# A minibinder for the anti-sigma F factor antagonist

The anti-sigma F factor antagonist is a small protein of the Bacillota that helps regulate sporulation. The site addressed here is mostly helical, with adjoining loops, and mixes nonpolar patches with several arginines.

Target sequence: MEIELKYRGNVLVVTLKGELDQHSADRFRDNVEKELDKEIAMHVLFNLSDLTFMDSSGLGVILGRYRRVNSAGGRMAACFVHPSVERLYNMAGLPRIIPSYDSEVHALAALKG

Starting binder sequence: PSRREKREAAREIRALLPEVDRRANEVDVDDDEQMDELERLVRELLAALARLAPELPRTATLPQRGLIPGDDVVDGILVIVQIARNALVELARQ

Computed backbone of the complex, before any changes:
């Protein structure tokens, strides 16, 4: 799994490529936690355009980050949910707490409001 | 799976969900006996889920203690609980 991190104002944009599961979860957690520890970003956006597989273990790690961000007053969103992970995303109930958008621009706009 | 098999799996899931959910929210992740008991119930839930919705087991899997921290294992279990709830909702729509 590859992870790319960038800032758009107070939004940390996390781009995930490949597969998020129990074997890649530590790298995901460590990278995101390291950036959140800097206290630059208030919100997190996941760009999932190249994430082709995700399971319940990977979602568990995302939800742990959601709770941290939410408890600090921030919000979390996603964009470009790949068709191969869309069913899991919906079945896990994620749209209610991590809304999904059709573009990074739309997701960033939503996080600003 | 036949309609009867799906109904039987759904009944089993409905019976297991409240206890799995309660135990996951109350478990001490450092207590191996509590975690072992929770994981046993989750395996039963997953077996029933595979009979109800055979396509979901690829992505609804029990996280392995030792590969990720106990709190993340519990979060993965809560994801499985939510998947199972929504599978029941989908069945009811049919």

The 94-residue binder meets this site with a long loop and its third helix. The loop runs past target Phe53, Ser56 and Gln22, while the helix extends from target Arg65 across Gly60 to Met91.

All structures and outcomes here come from computation, and no affinity has been measured. Each mutant is compared with the template, the best design so far. Mutations always refer to the binder.

## p.Ile68Met, p.Asp75Met and p.Gly76Leu

Adding these mutations should make predicted binding much weaker. Binder Met68 only grazes the target, and Met75 trades a salt bridge with target Arg67 for packing. Leu76 presses on target Ser56, and the binder loop loses contacts with target Gln22 and Ser57. Bulk replacing glycine may push the partners apart.

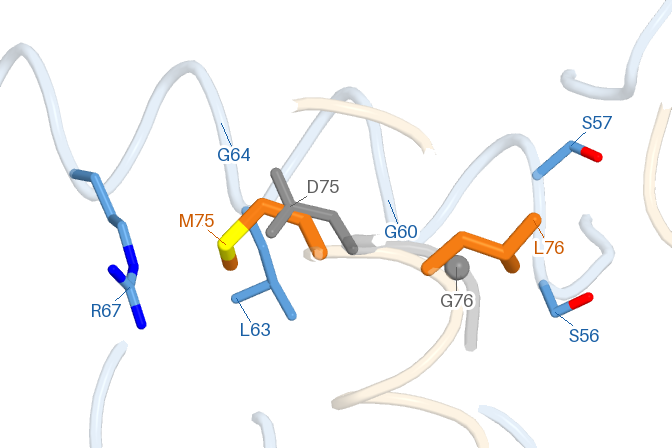
Mutations p.Asp75Met and p.Gly76Leu near target Ser56, Leu63 and Arg67, with old side chains gray, new ones orange and target residues blue. Each close-up shows one of several predicted models, with close polar atoms joined by dashes; a bond that most other predictions lack is treated as absent in the text.

## p.Thr59Lys, p.Asp72Glu and p.Glu90Asp

This mutant is predicted to be less able to bind. In the binder loop, Lys59 keeps the backbone pairing with target Ser56 but gives up packing on Phe53 and Asp55. On the helix, Glu72 preserves both salt bridges, whereas the shorter Asp90 loses its bridge to target Arg87. Either loss could matter.

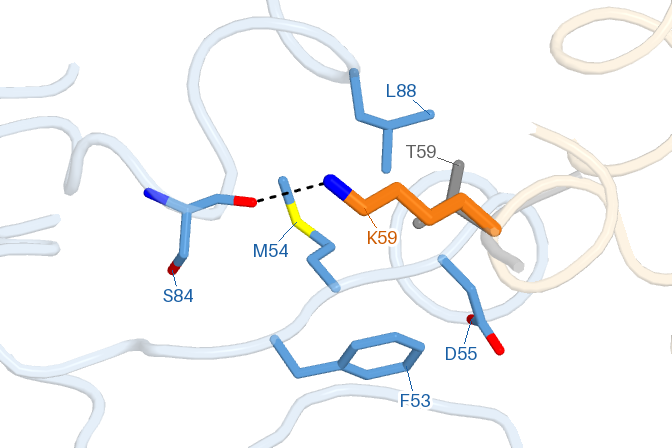
Mutation p.Thr59Lys beside target Phe53, Asp55, Ser84 and Leu88.

## p.Gln64Arg and p.Asp75Ser

Computed binding resembles that of the template, which is retained. Binder Arg64 packs against target Gln22 in place of a backbone hydrogen bond. Ser75 still touches target Gly60 and hydrogen-bonds to Arg67, suggesting that a negative charge is dispensable here.

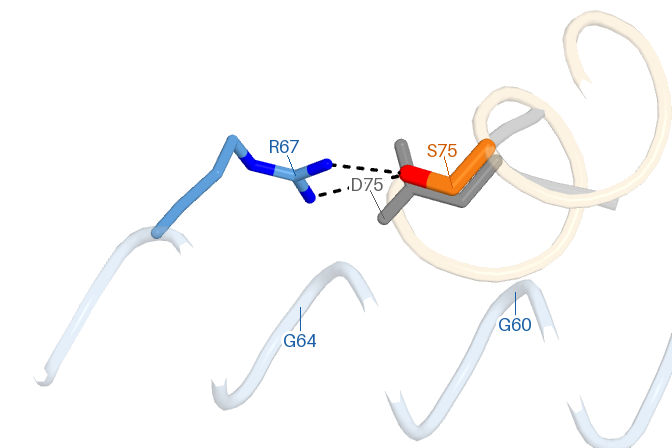
Mutation p.Asp75Ser near target Gly60, Gly64 and Arg67.

## p.Pro63Tyr and p.Gln82Ile

Together these mutations are expected to weaken binding greatly. Binder Tyr63 adds a hydrogen bond to the backbone of target Ser57, and Ile82 still meets Ala92. However, binder Thr59 loses target Phe53 and Asp55, and binder Ile83 loses Ala92. The proline's rigid ring may have helped shape the loop.

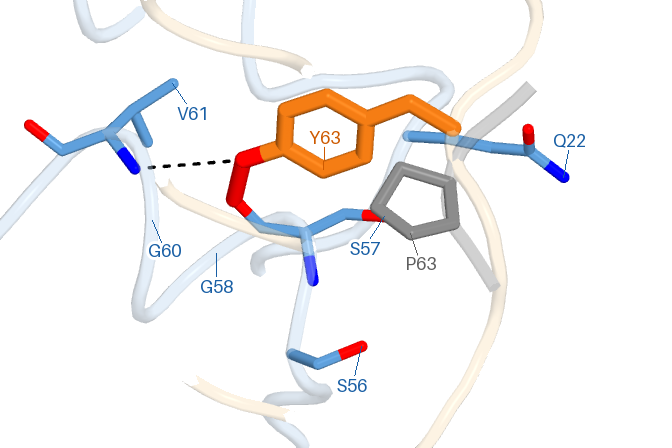
Mutation p.Pro63Tyr beside target Gln22, Ser57 and Val61.

## p.Arg58Phe, p.Gln82Lys and p.Glu90Phe

The modelled mutant is far less able to bind. Neither phenylalanine finds a steady partner, and the one at binder position 90 forfeits a salt bridge with target Arg87 and packing on Met91. Lys82 keeps touching target Ala92, but binder Thr59 and Val79 each lose a contact with target Ser56.

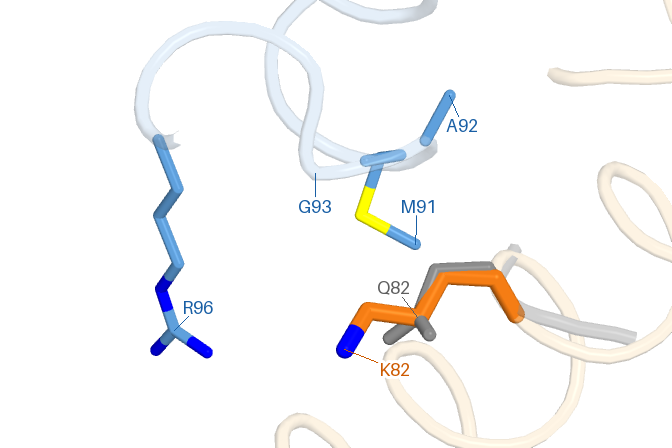
Mutation p.Gln82Lys near target Met91, Ala92 and Arg96.

## p.Pro63Lys, p.Pro69Glu and p.Glu90Asp

Predicted binding trails far behind that of the template. The binder loses two loop prolines that rested on target Ser57 and Arg29, and the acid facing target Arg87 is shortened. A floppier loop is plausible, but the complex is too uncertain for new contacts to be read.

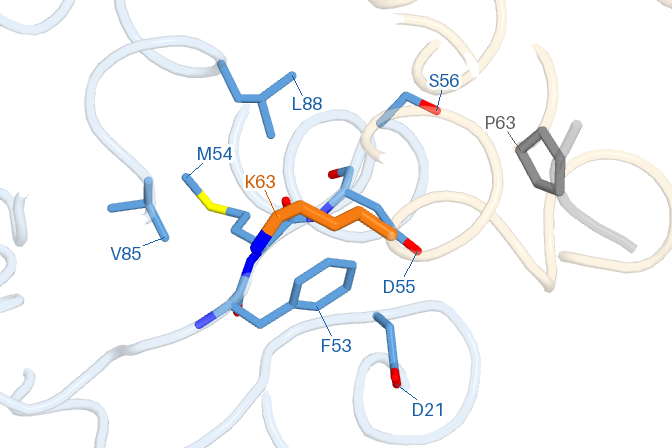
Mutation p.Pro63Lys, laid onto the template's pose, with target Phe53, Asp55 and Ser56.

## p.Gln64Ser and p.Val79Tyr

These mutations should make binding much weaker, according to the prediction. Binder Ser64 touches target Gln22 without the former hydrogen bond. In mid-helix, Val79 sat against target Ser56 and Leu59; tyrosine reaches Leu63, Ala92 and Leu94 instead. Binder Thr59 also loses a hydrogen bond to target Ser56, so the ring may unseat the loop.

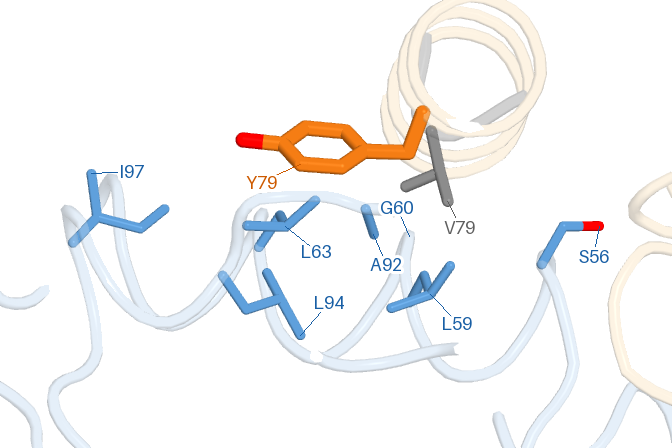
Mutation p.Val79Tyr among target Ser56, Leu59, Leu63, Ala92 and Leu94.

## p.Gln64His, p.Gly76Gln and p.Ile83Val

This combination is computed to leave the binder less able to bind. Binder His64 and Gln76 hydrogen-bond to target Gln22 and Ser56, respectively, but the smaller Val83 no longer reaches target Leu88. Binder Pro63 loses target Ser57, as it did when leucine replaced Gly76, again hinting at crowding.

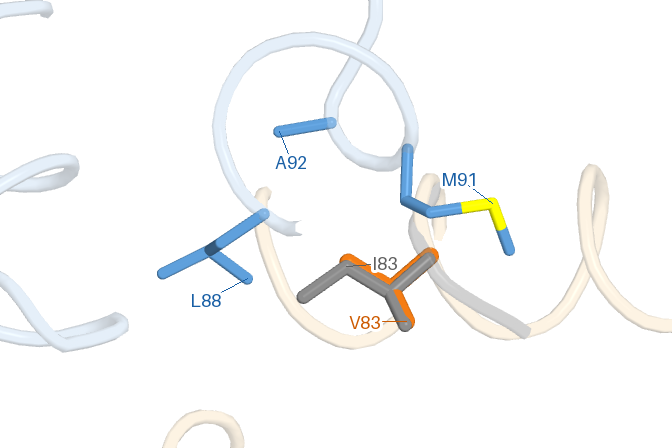
Mutation p.Ile83Val facing target Leu88, Met91 and Ala92.

## p.Gly76Leu, p.Val79Ile and p.Ile83Val

Modelled binding falls far below that of the template. Here binder Val83 keeps all three of its position's partners, while Ile79 leaves target Ser56 and gains Leu63 and Ala92. Leu76 packs on target Ser56, and binder contacts with target Ser57 and Gly60 disappear. The helix seems to have little room for extra bulk here.

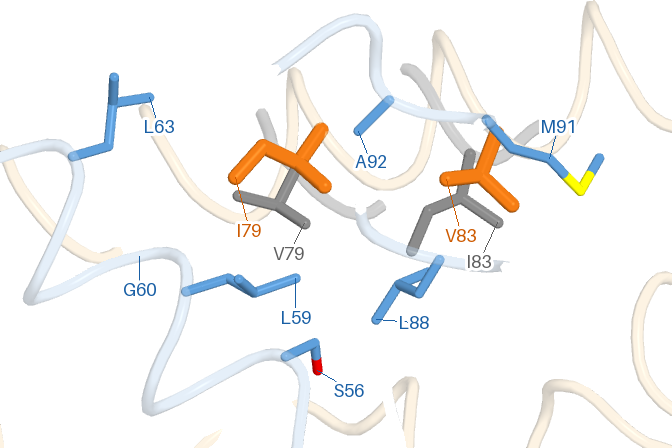
Mutations p.Val79Ile and p.Ile83Val against target Leu59, Leu63, Leu88 and Met91.

## p.Thr59Tyr, p.Thr61Val and p.Gln82Glu

Adding these mutations is predicted to make binding tighter, and the mutant becomes the template. Binder Tyr59 packs on target Phe53 and Leu88, while Val61 takes over the contact with Asp55. Both preserve their backbone hydrogen bonds to target Ser56, and Glu82 stays against Ala92. An aromatic ring probably suits this nonpolar patch, although no mutation is tested alone.

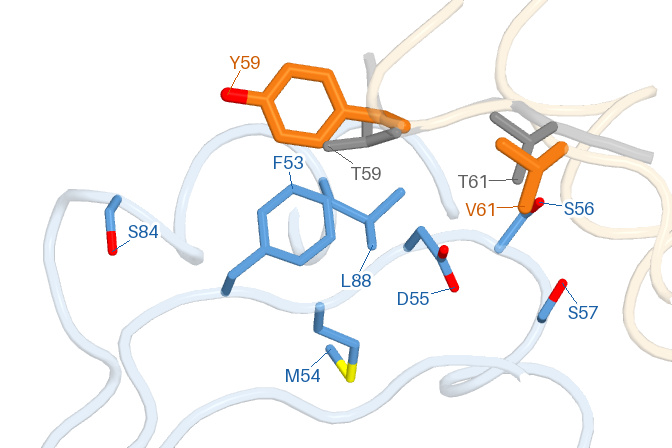
Mutations p.Thr59Tyr and p.Thr61Val near target Phe53, Asp55, Ser56 and Leu88.

## p.Glu55Gln, p.Asp72Glu and p.Val79Asp

The mutant is expected to be much less able to bind, and no reliable pose emerges. Binder Gln55 lacks the charge that paired with target Arg87, and Glu72 lengthens the acid facing Arg65. Asp79 puts a charge where valine met target Leu59, a likely penalty because burying a carboxylate strips away its water.

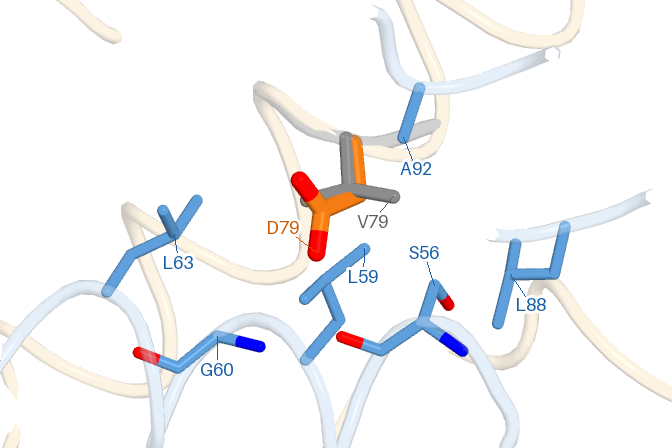
Mutation p.Val79Asp, laid onto the template's pose, near target Ser56, Leu59 and Leu63.

## p.Leu67Trp and p.Asp72Tyr

Predicted binding trails that of the template. Binder Trp67 packs on target His23 rather than Gln22. Tyr72 hydrogen-bonds to target Glu33 and Arg65 and adds packing, but sacrifices the salt bridge with Arg65. The new contacts apparently fail to repay those lost.

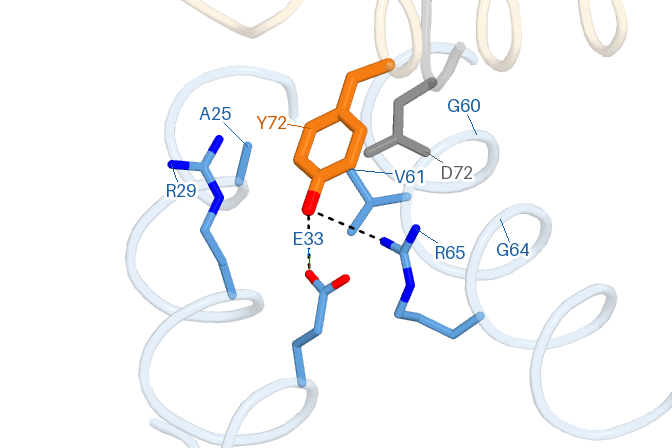
Mutation p.Asp72Tyr among target Ala25, Glu33, Val61 and Arg65.

## p.Glu55Gly, p.Arg58Met and p.Asn86Ser

These mutations should weaken computed binding sharply. They replace binder side chains that paired with target Arg87 and rested on Phe53 and Met91. Losing these supports together may be too costly, but without a dependable pose the cause remains open.

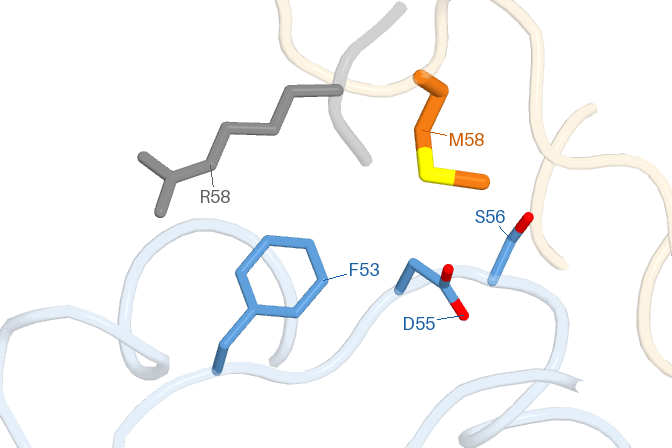
Mutation p.Arg58Met, laid onto the template's pose, beside target Phe53, Asp55 and Ser56.

## p.Leu56Trp, p.Arg58Tyr and p.Asn86Val

This mutant is predicted to be far less able to bind. Binder Leu56 and Asn86 both touched target Met91, and binder Arg58 lay against target Phe53. Two large rings may overfill this edge, though the model again cannot place the binder with confidence.

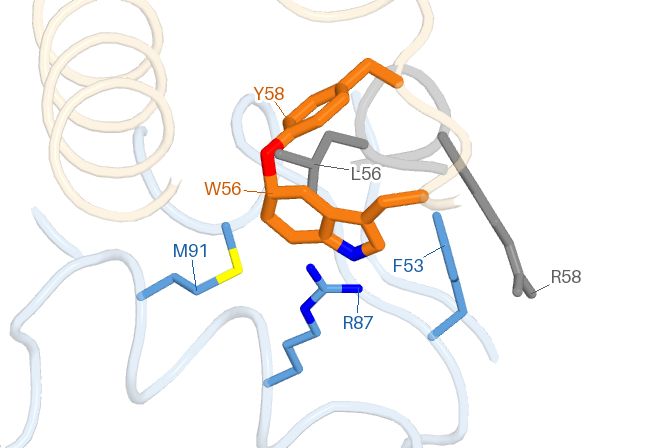
Mutations p.Leu56Trp and p.Arg58Tyr, laid onto the template's pose, near target Phe53, Arg87 and Met91.

## p.Gly70Pro and p.Asp75Asn

Predicted binding surpasses that of the template, and both mutations are carried forward. Binder Asn75 keeps the packing on target Gly60 and Leu63 and exchanges the Arg67 salt bridge for a hydrogen bond. Pro70 has no steady target contact, but may stiffen the start of the third helix. Binder Pro63 now also touches target Gln22.

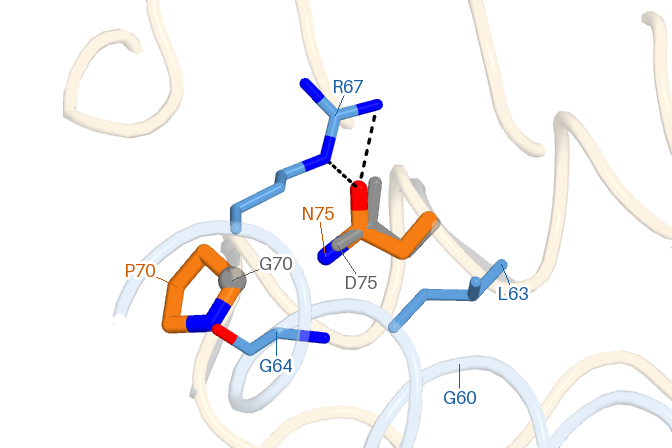
Mutations p.Gly70Pro and p.Asp75Asn, with target Gly60, Leu63 and Arg67.

## p.Asn75Arg, p.Glu82Lys and p.Ile83Leu

These mutations are expected to make little difference to binding, so the template stays. Binder Arg75 adds packing on target Gly64 but brings a like charge close to Arg67. Lys82 hydrogen-bonds to the backbone of target Ala92, and Leu83 keeps target Leu88 and Met91. Gains and repulsion may cancel.

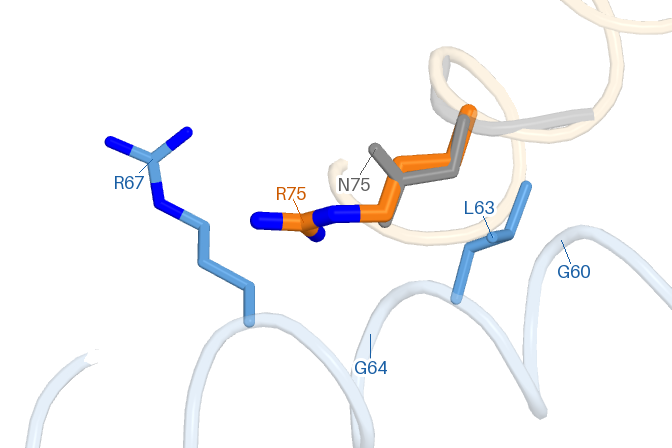
Mutation p.Asn75Arg near target Gly60, Leu63, Gly64 and Arg67.

## What the target asks of a binder

The best design carries p.Thr59Tyr, p.Thr61Val, p.Gly70Pro, p.Asp75Asn and p.Gln82Glu. Its interface is modelled with confidence, and its predicted binding is far better than that of the starting binder.

Final binder sequence: PSRREKREAAREIRALLPEVDRRANEVDVDDDEQMDELERLVRELLAALARLAPELPRYAVLPQRGLIPPDDVVNGILVIVEIARNALVELARQ

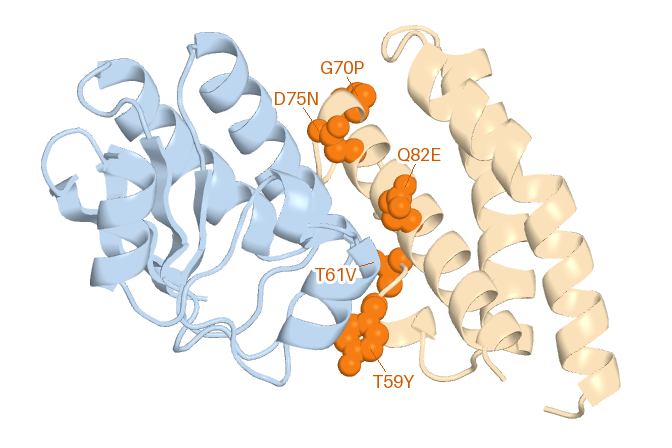
The final complex, with the target pale blue, the binder pale orange and side chains that differ from the start as orange spheres.

Because mutations come in groups, preferences at single positions are inferences. In the binder loop, the predictions favor backbone hydrogen bonds from positions 59 and 61 to target Ser56, with tyrosine at 59 covering target Phe53 and Leu88 and valine at 61. They also favor retaining binder Pro63 and Pro69, and the Glu55 salt bridge to target Arg87.

On the binder helix, they favor proline at 70, aspartate at 72 facing target Arg65, glycine at 76, compact valine at 79, and isoleucine or leucine at 83 against target Leu88 and Met91. Positions 75 and 82 accept varied polar side chains, with asparagine and glutamate in the best design.

The predictions disfavor bulk at binder position 76, larger or charged residues at 79, and replacing the loop residues at 55, 56 and 58 that border target Phe53, Arg87 and Met91. Extra contacts appear to help little when they displace the loop.